The site considered here, on a bacterial arsenate reductase, mixes lysines, arginines and glutamates with a few nonpolar side chains. A binder has to cover the greasy parts while giving the charged groups partners that make up for the water they lose. The structures and binding effects described below all come from computation, not measurement.

Target sequence: MTQATIYHNPRCSKSRKTLQILQDQGISIHEIRYLETPPTRDELGALCQAMAIEPQQLIRTGESLFKELGLSITDPKSRIEWLSILVDNPKLIERPIVRVCEQVVIGRPPEKVLSIL

Starting design, an 87-residue minibinder: PEPPYYSRPKNAAQRRFLRVADRQYDRHYGKVPEGSAALELGDRLYAELVYIFFTARSEEEALRRFERLARREGSPFVRALVAALRQ

Backbone model:
């Protein structure tokens, strides 16, 4: 049985549309409200690795919290340091993240999720 | 709700299309600001391309429809997608 995990923000239209696409497939969906239940550092690291991206690429740099924390994506921080920042400040995590088996995408646009189904 | 045209890819051509479309979208829109008219257009075009490719009777038909879409919209993204798929 195919199961999709979606790191979901119900206040985000792209996250809602991505969830709708998954629901229309009739597959099992594991929804994680990551703002309430942030992923672990290891989990987030595995998601980045599956997407072949660095944690900085997962940051919502337009989010006011990013500037309030005095952060820059060019800061000389380690991978673990960046992951810890995202876990501690989940509003900074780009959404939605969708995982099916070993494949992960960000549903922006929502239809990208089709590539891993 | 109506049955989704968003079914899982059924063949290698559809899987390749999705990989190529994903890459071209990111190249053209990956750094475009959230909420911009350009990004909204890119998102609509992506959805239309997926619809066309999954409903066309052949890849040749899909590519002809993509070419018409590229001309109608003046879209470098769609033109680049067609070029990449023809390789």

Every edit is made in the binder, and each round is compared with the current lead, which at first is the starting design.

## Round 1: L18Y and D26F

Both edits are in helix 1, where L18 rests against target L114 and S115, and D26 forms a salt bridge with target K112. Predicted binding is greatly reduced, and no reliable pose emerges. Tyrosine may crowd the space that leucine fills, and phenylalanine cannot form a salt bridge, but their effects are not separable.

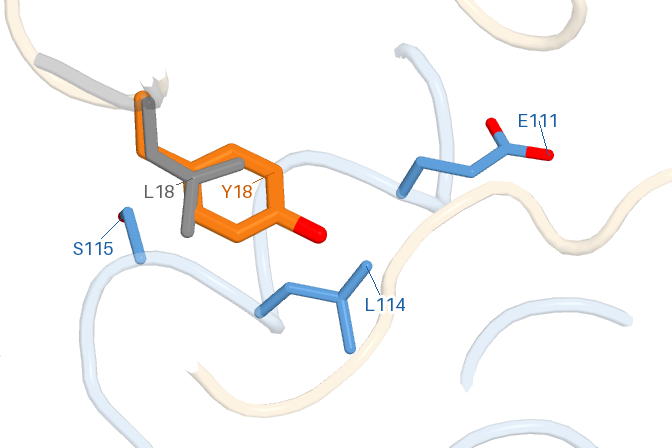
L18Y overlaid on the earlier pose near target E111, L114 and S115, with the old side chain gray, the new one orange and target residues blue. The close-ups each come from a single predicted structure, whose polar contacts are dashed; only those that persist from model to model count as bonds in the text.

## Round 2: S7Y and E34D

Of these loop residues, S7 grazes target Q25 and L114, while E34 pairs with target R108. The edits are predicted to diminish binding sharply, leaving the pose uncertain. Aspartate keeps the charge but may fall short of the arginine, or tyrosine may be too bulky for the serine's place.

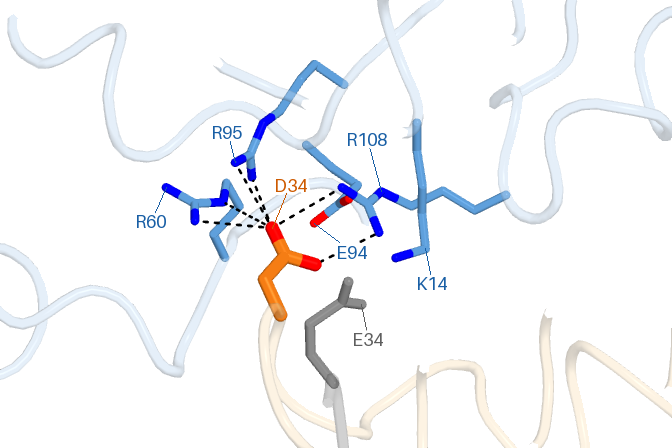
E34D with target K14, R60, E94, R95 and R108.

## Round 3: A13E

A13, in helix 1, has no lasting contact with the target. With glutamate here, predicted binding is weaker and the binder cannot be placed with confidence. The contacts offer no explanation.

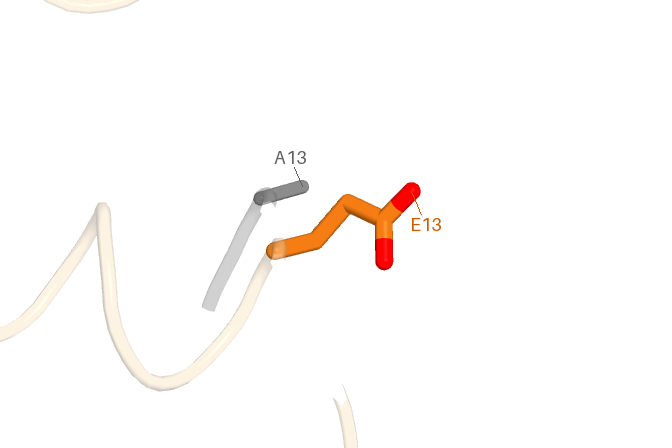
A13E, with no target residue near enough to show.

## Round 4: E34W and Y46R

The binder's E34 pairs with target R108, and Y46 in helix 2 lies against target P109 and E111. These edits are expected to hurt considerably, and no dependable pose results. Removing an acid and adding a base plausibly suits this lysine- and arginine-rich region poorly.

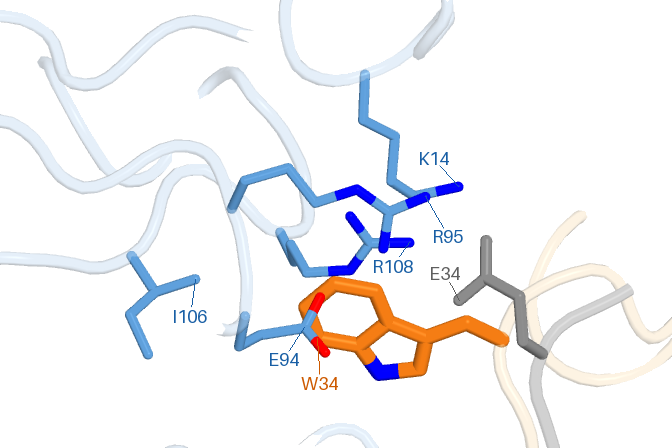
E34W overlaid on the earlier pose, with target K14, E94, R95, I106 and R108.

## Round 5: K10R and D22F

Loop residue K10 has no steady contact, whereas D22 in helix 1 lies against target K112 and forms a salt bridge with it. Predicted binding is greatly improved, and this design becomes the current lead.

R10 also stays clear of the target. F22 covers target P109 and K112, and binder V50 now meets target E111. Binder Y25 and D26 both lose hold of K112. Burying the proline ring and the lysine's hydrocarbon stem may be worth more than the lost salt bridges, although D22F is not tested alone.

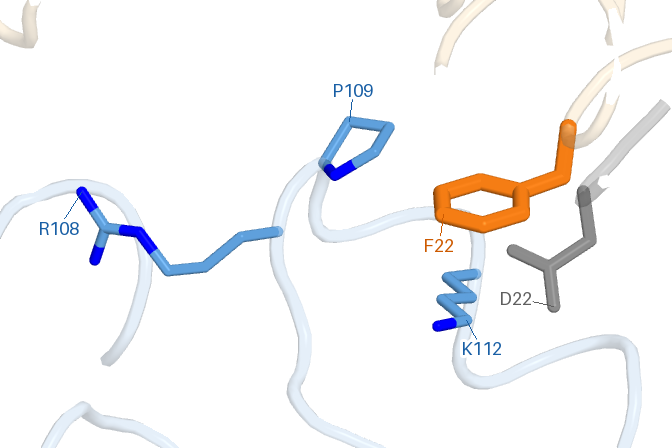
D22F with target R108, P109 and K112.

## Round 6: R8N and D43E

Loop residue R8 makes a backbone hydrogen bond to target Q25 and leans on target L117. D43, in helix 2, pairs with target K14. Predicted binding is much weaker, with no trustworthy pose. Asparagine may not reach L117, or the longer acid may sit poorly beside K14.

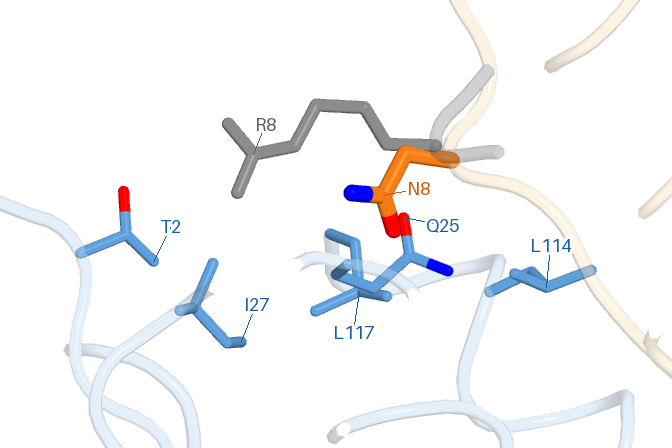
R8N overlaid on the earlier pose, with target T2, Q25, I27, L114 and L117.

## Round 7: P1G and L39E

Neither the N-terminal P1 nor L39 in helix 2 touches the target consistently. The pair is predicted to boost binding, and both edits pass into the current lead.

G1 remains out of contact. E39 lies along target K14 and forms salt bridges with it and target R108, while binder E34 gains one with target R60. An extra acid facing this basic cluster is the likely reason, though a contribution from P1G cannot be excluded.

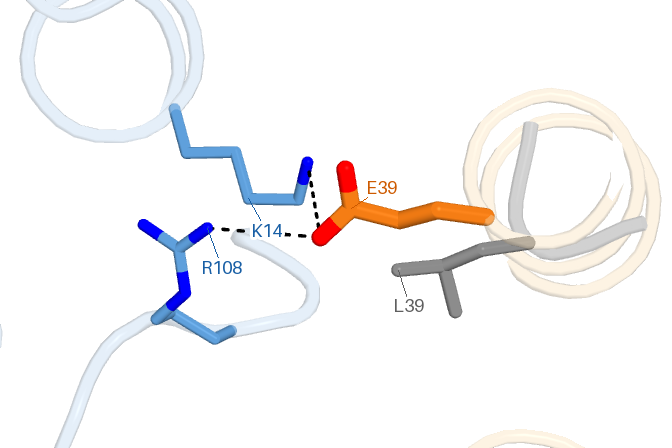
L39E with target K14 and R108.

## Round 8: F22H and D43N

In the current lead, F22 covers target P109 and K112, and D43 pairs with target K14. Predicted binding is heavily reduced.

H22 keeps only K112, and N43 touches P109 but has no charge to offer K14. Binder Y25 and D26 regain K112, while binder Y6 comes away from target I21 and E111. Poorer nonpolar cover and the missing salt bridge could both contribute.

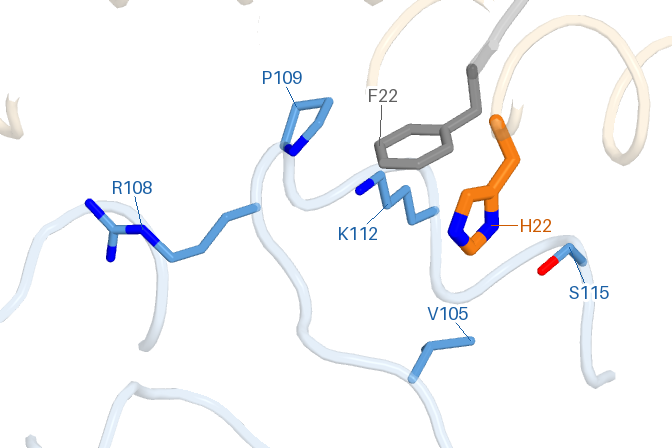
F22H with target V105, R108, P109, K112 and S115.

## Round 9: F22Y and D43E

These conservative edits again alter F22, on target P109 and K112, and D43, the partner of target K14. Together they are expected to hurt badly.

Y22 keeps the packing and adds a hydrogen bond to K112, and E43 both pairs with and lies against K14. The contacts therefore do not explain the loss, a reminder that extra interactions need not mean stronger predicted binding.

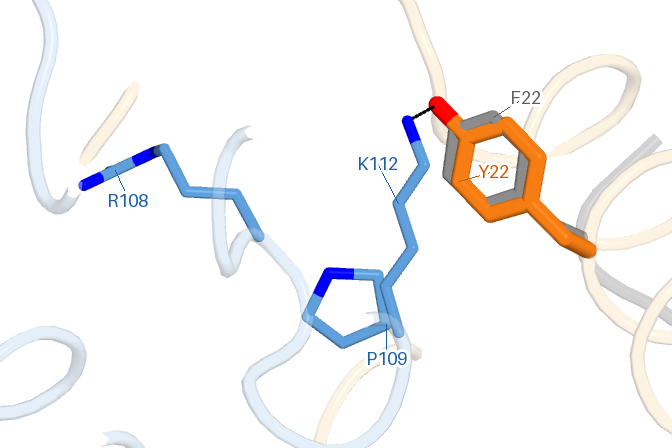
F22Y with target R108, P109 and K112.

## Round 10: F22Y and Y25L

In helix 1, F22 and Y25 both rest on target P109, and F22 also reaches target K112. Predicted binding is far weaker, and the pose is unresolved. F22Y is shared with the previous round, which casts suspicion on its hydroxyl, but leucine at 25 may also cover the proline less well.

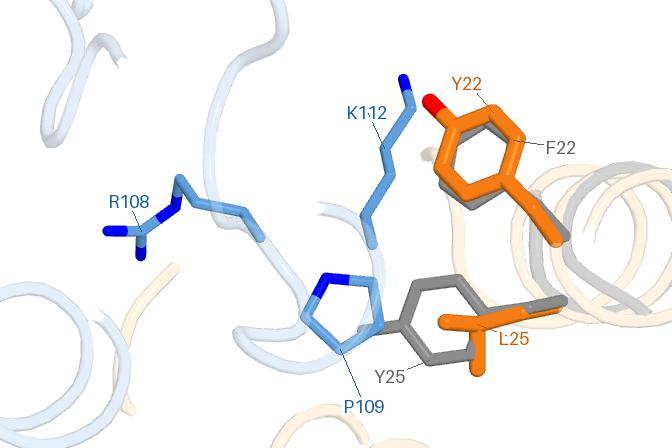
F22Y and Y25L overlaid on the earlier pose, with target R108, P109 and K112.

## Round 11: L18F and E34M

L18 sits against target L114. E34 now forms salt bridges with target R60, R95 and R108, despite the like charge of target E94 nearby. The edits are predicted to diminish binding severely, and no convincing pose is found. Methionine leaves the arginines without their acid, and phenylalanine may crowd position 18, as tyrosine may have in round 1.

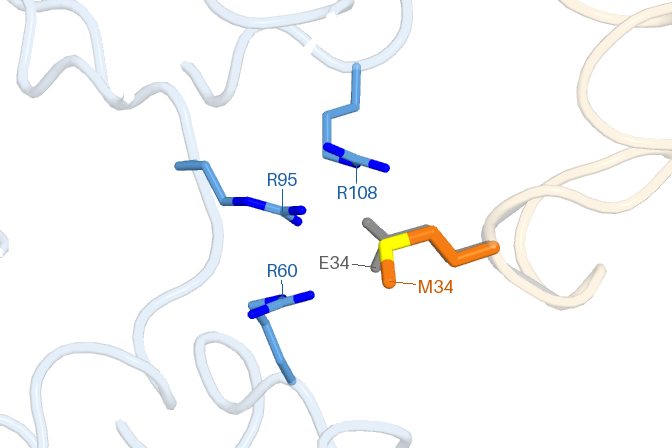
E34M overlaid on the earlier pose, with target R60, R95 and R108.

## Round 12: Y25F and D43K

Y25 touches target P109, and D43 pairs with target K14. Predicted binding is reduced. The binder adopts a different pose, in which neither F25 nor K43 keeps a steady contact. Repulsion between K43 and K14 could drive the move, though the lost hydroxyl may matter too.

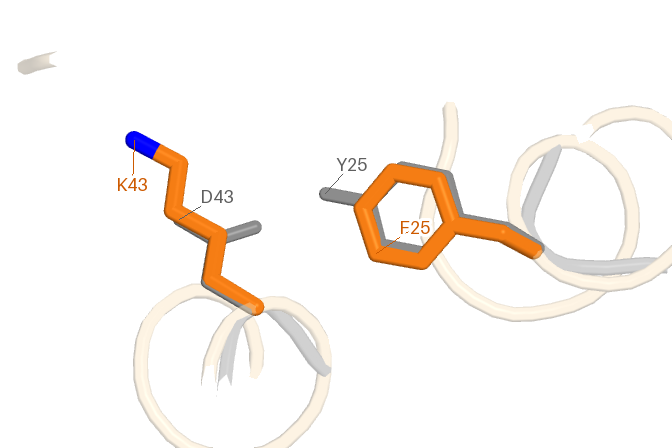
Y25F and D43K, with the old binder overlaid on the new pose and no target residue near enough to show.

## Round 13: E34Y and A47P

E34 is the loop's link to target R60, R95 and R108, while A47 in helix 2 only brushes target E111. Predicted binding is very much weaker, without a credible pose. Tyrosine removes the negative charge and proline tends to break helices, so either could be responsible.

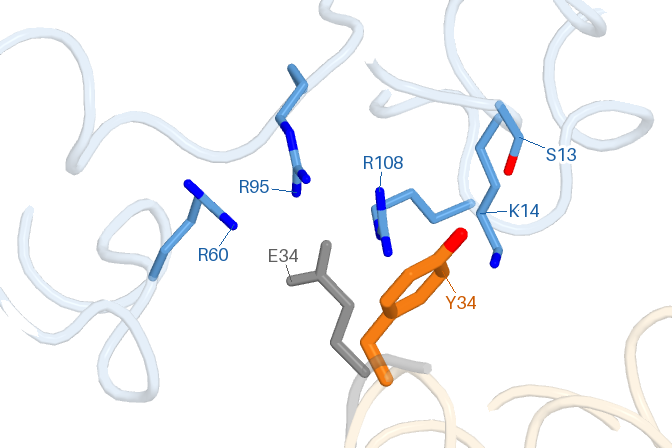
E34Y overlaid on the earlier pose, with target S13, K14, R60, R95 and R108.

## Round 14: Y46I

Y46 lies across target P109 and E111. With this single edit, predicted binding is improved, and the variant takes over as the current lead.

I46 keeps only P109, but binder F22 now extends to E111 and binder D26 recovers its salt bridge with target K112. A compact nonpolar side chain probably lets helix 1 settle more snugly against the target.

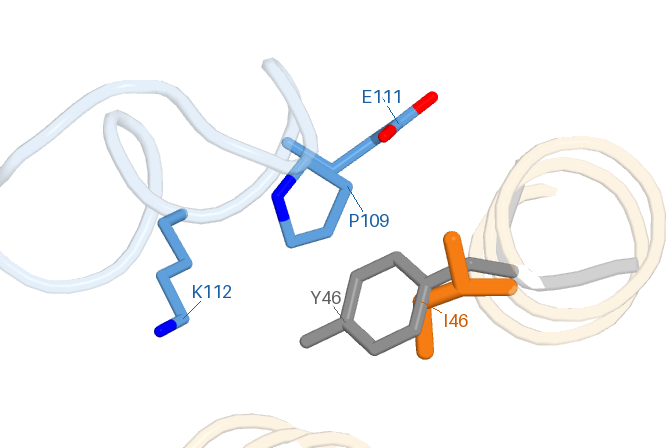
Y46I with target P109, E111 and K112.

## Round 15: Y5Q and R15Q

Loop residue Y5 has no steady contact, and R15 in helix 1 just grazes target L117. Predicted binding is essentially unchanged, so the current lead stays.

Q5 brushes target D24 and Q25, and Q15 makes no lasting contact. Binder Y6 moves from target I21 and E111 to Q25, and binder R8 hydrogen-bonds to the Q25 backbone. The loop seems to trade one set of contacts for another of similar value.

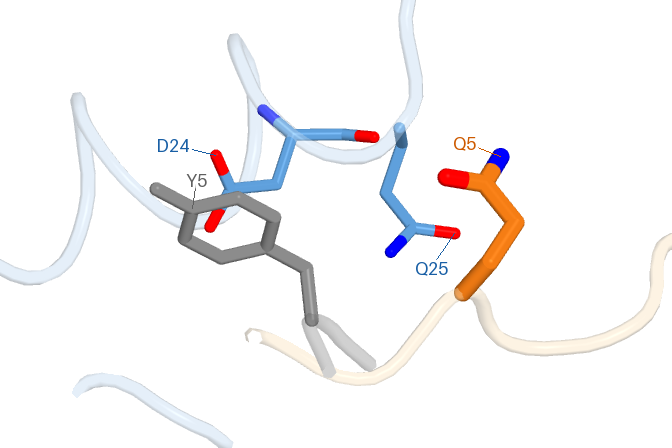
Y5Q near target D24 and Q25, with the old binder overlaid on the new pose.

## Round 16: S7N and D26L

S7 lightly touches target Q25 and L114, and D26 pairs with target K112. This combination is expected to hurt.

Neither new side chain holds a contact. Binder Y6 leaves target E111 and picks up target D24, and binder R8 loses its backbone hydrogen bond to Q25 as binder R10 gains a bond to that residue. The cost may lie in the lost salt bridge, the shifted loop or both.

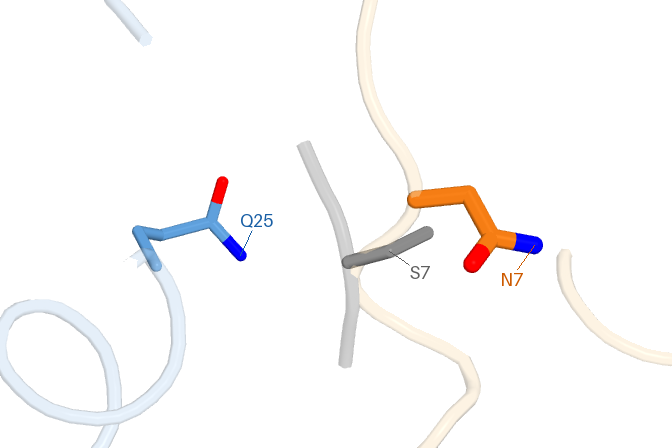
S7N with target Q25.

## Round 17: D43K

Here D43, the partner of target K14, is edited alone. Predicted binding is drastically reduced.

K43 puts a positive charge next to K14. Binder E34 takes up K14 while letting go of target R60 and R95, and binder E39 no longer lies against K14. Reversing one charge appears to disturb the whole salt-bridge network.

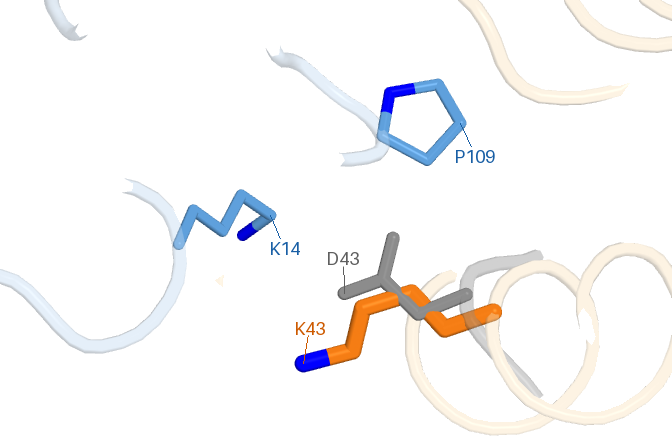
D43K with target K14 and P109.

## Round 18: Y6W

Loop residue Y6 nestles against target I21, E111 and L114 and hydrogen-bonds to E111. Tryptophan leaves predicted binding about level, and the edit is not kept. W6 retains I21 and reaches target K17, which may offset the loss of E111 and L114.

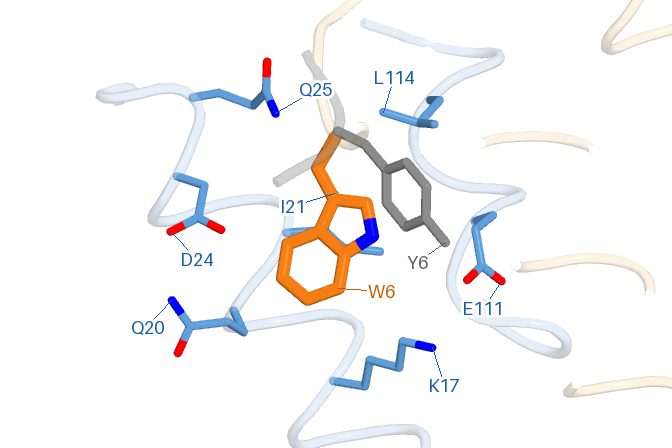
Y6W with target K17, Q20, I21, D24, Q25, E111 and L114.

## Round 19: F22M

F22 spans target P109, E111 and K112. Predicted binding is effectively unchanged with methionine, and the current lead keeps F22. M22 touches the same residues, suggesting that nonpolar bulk matters more here than aromaticity.

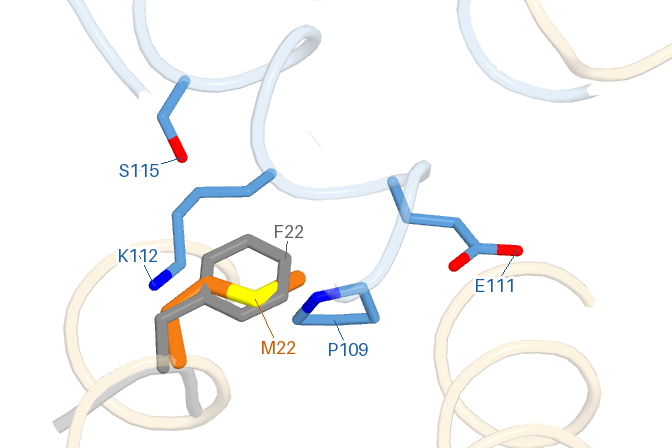
F22M with target P109, E111, K112 and S115.

## What the predictions favor

The best design overall comes from round 14 and carries P1G, K10R, D22F, L39E and Y46I. Its predicted binding is much stronger than that of the starting design, and its interface is modelled with confidence.

Final design: GEPPYYSRPRNAAQRRFLRVAFRQYDRHYGKVPEGSAAEELGDRLIAELVYIFFTARSEEEALRRFERLARREGSPFVRALVAALRQ

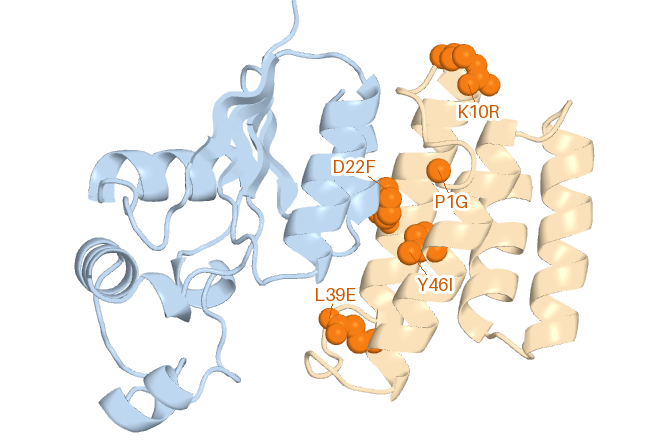
The final complex, with the target pale blue, the binder pale orange and side chains that differ from the start as orange spheres.

The predictions favor nonpolar cover over target P109 and the stems of E111 and K112. Phenylalanine or methionine serves at binder position 22, and isoleucine does better than tyrosine at 46. Binder Y25 and V50 complete this patch, with D26 pairing with K112 at its edge.

They also favor acids facing target K14, R60, R95 and R108, supplied by binder E34, E39 and D43. Lysine at 43 is the clearest thing to avoid. Every design that replaces E34 or D43, even with the other acid, has weaker predicted binding, though nearly all carry a second edit.

Around target I21, Q25 and L114, binder Y6, R8, P9 and L18 provide packing and hydrogen bonds, and position 6 accepts tyrosine or tryptophan. On the weaker evidence of paired edits, the predictions disfavor aromatic rings at 18, histidine or tyrosine at 22, nonpolar residues at 26 and proline within helix 2.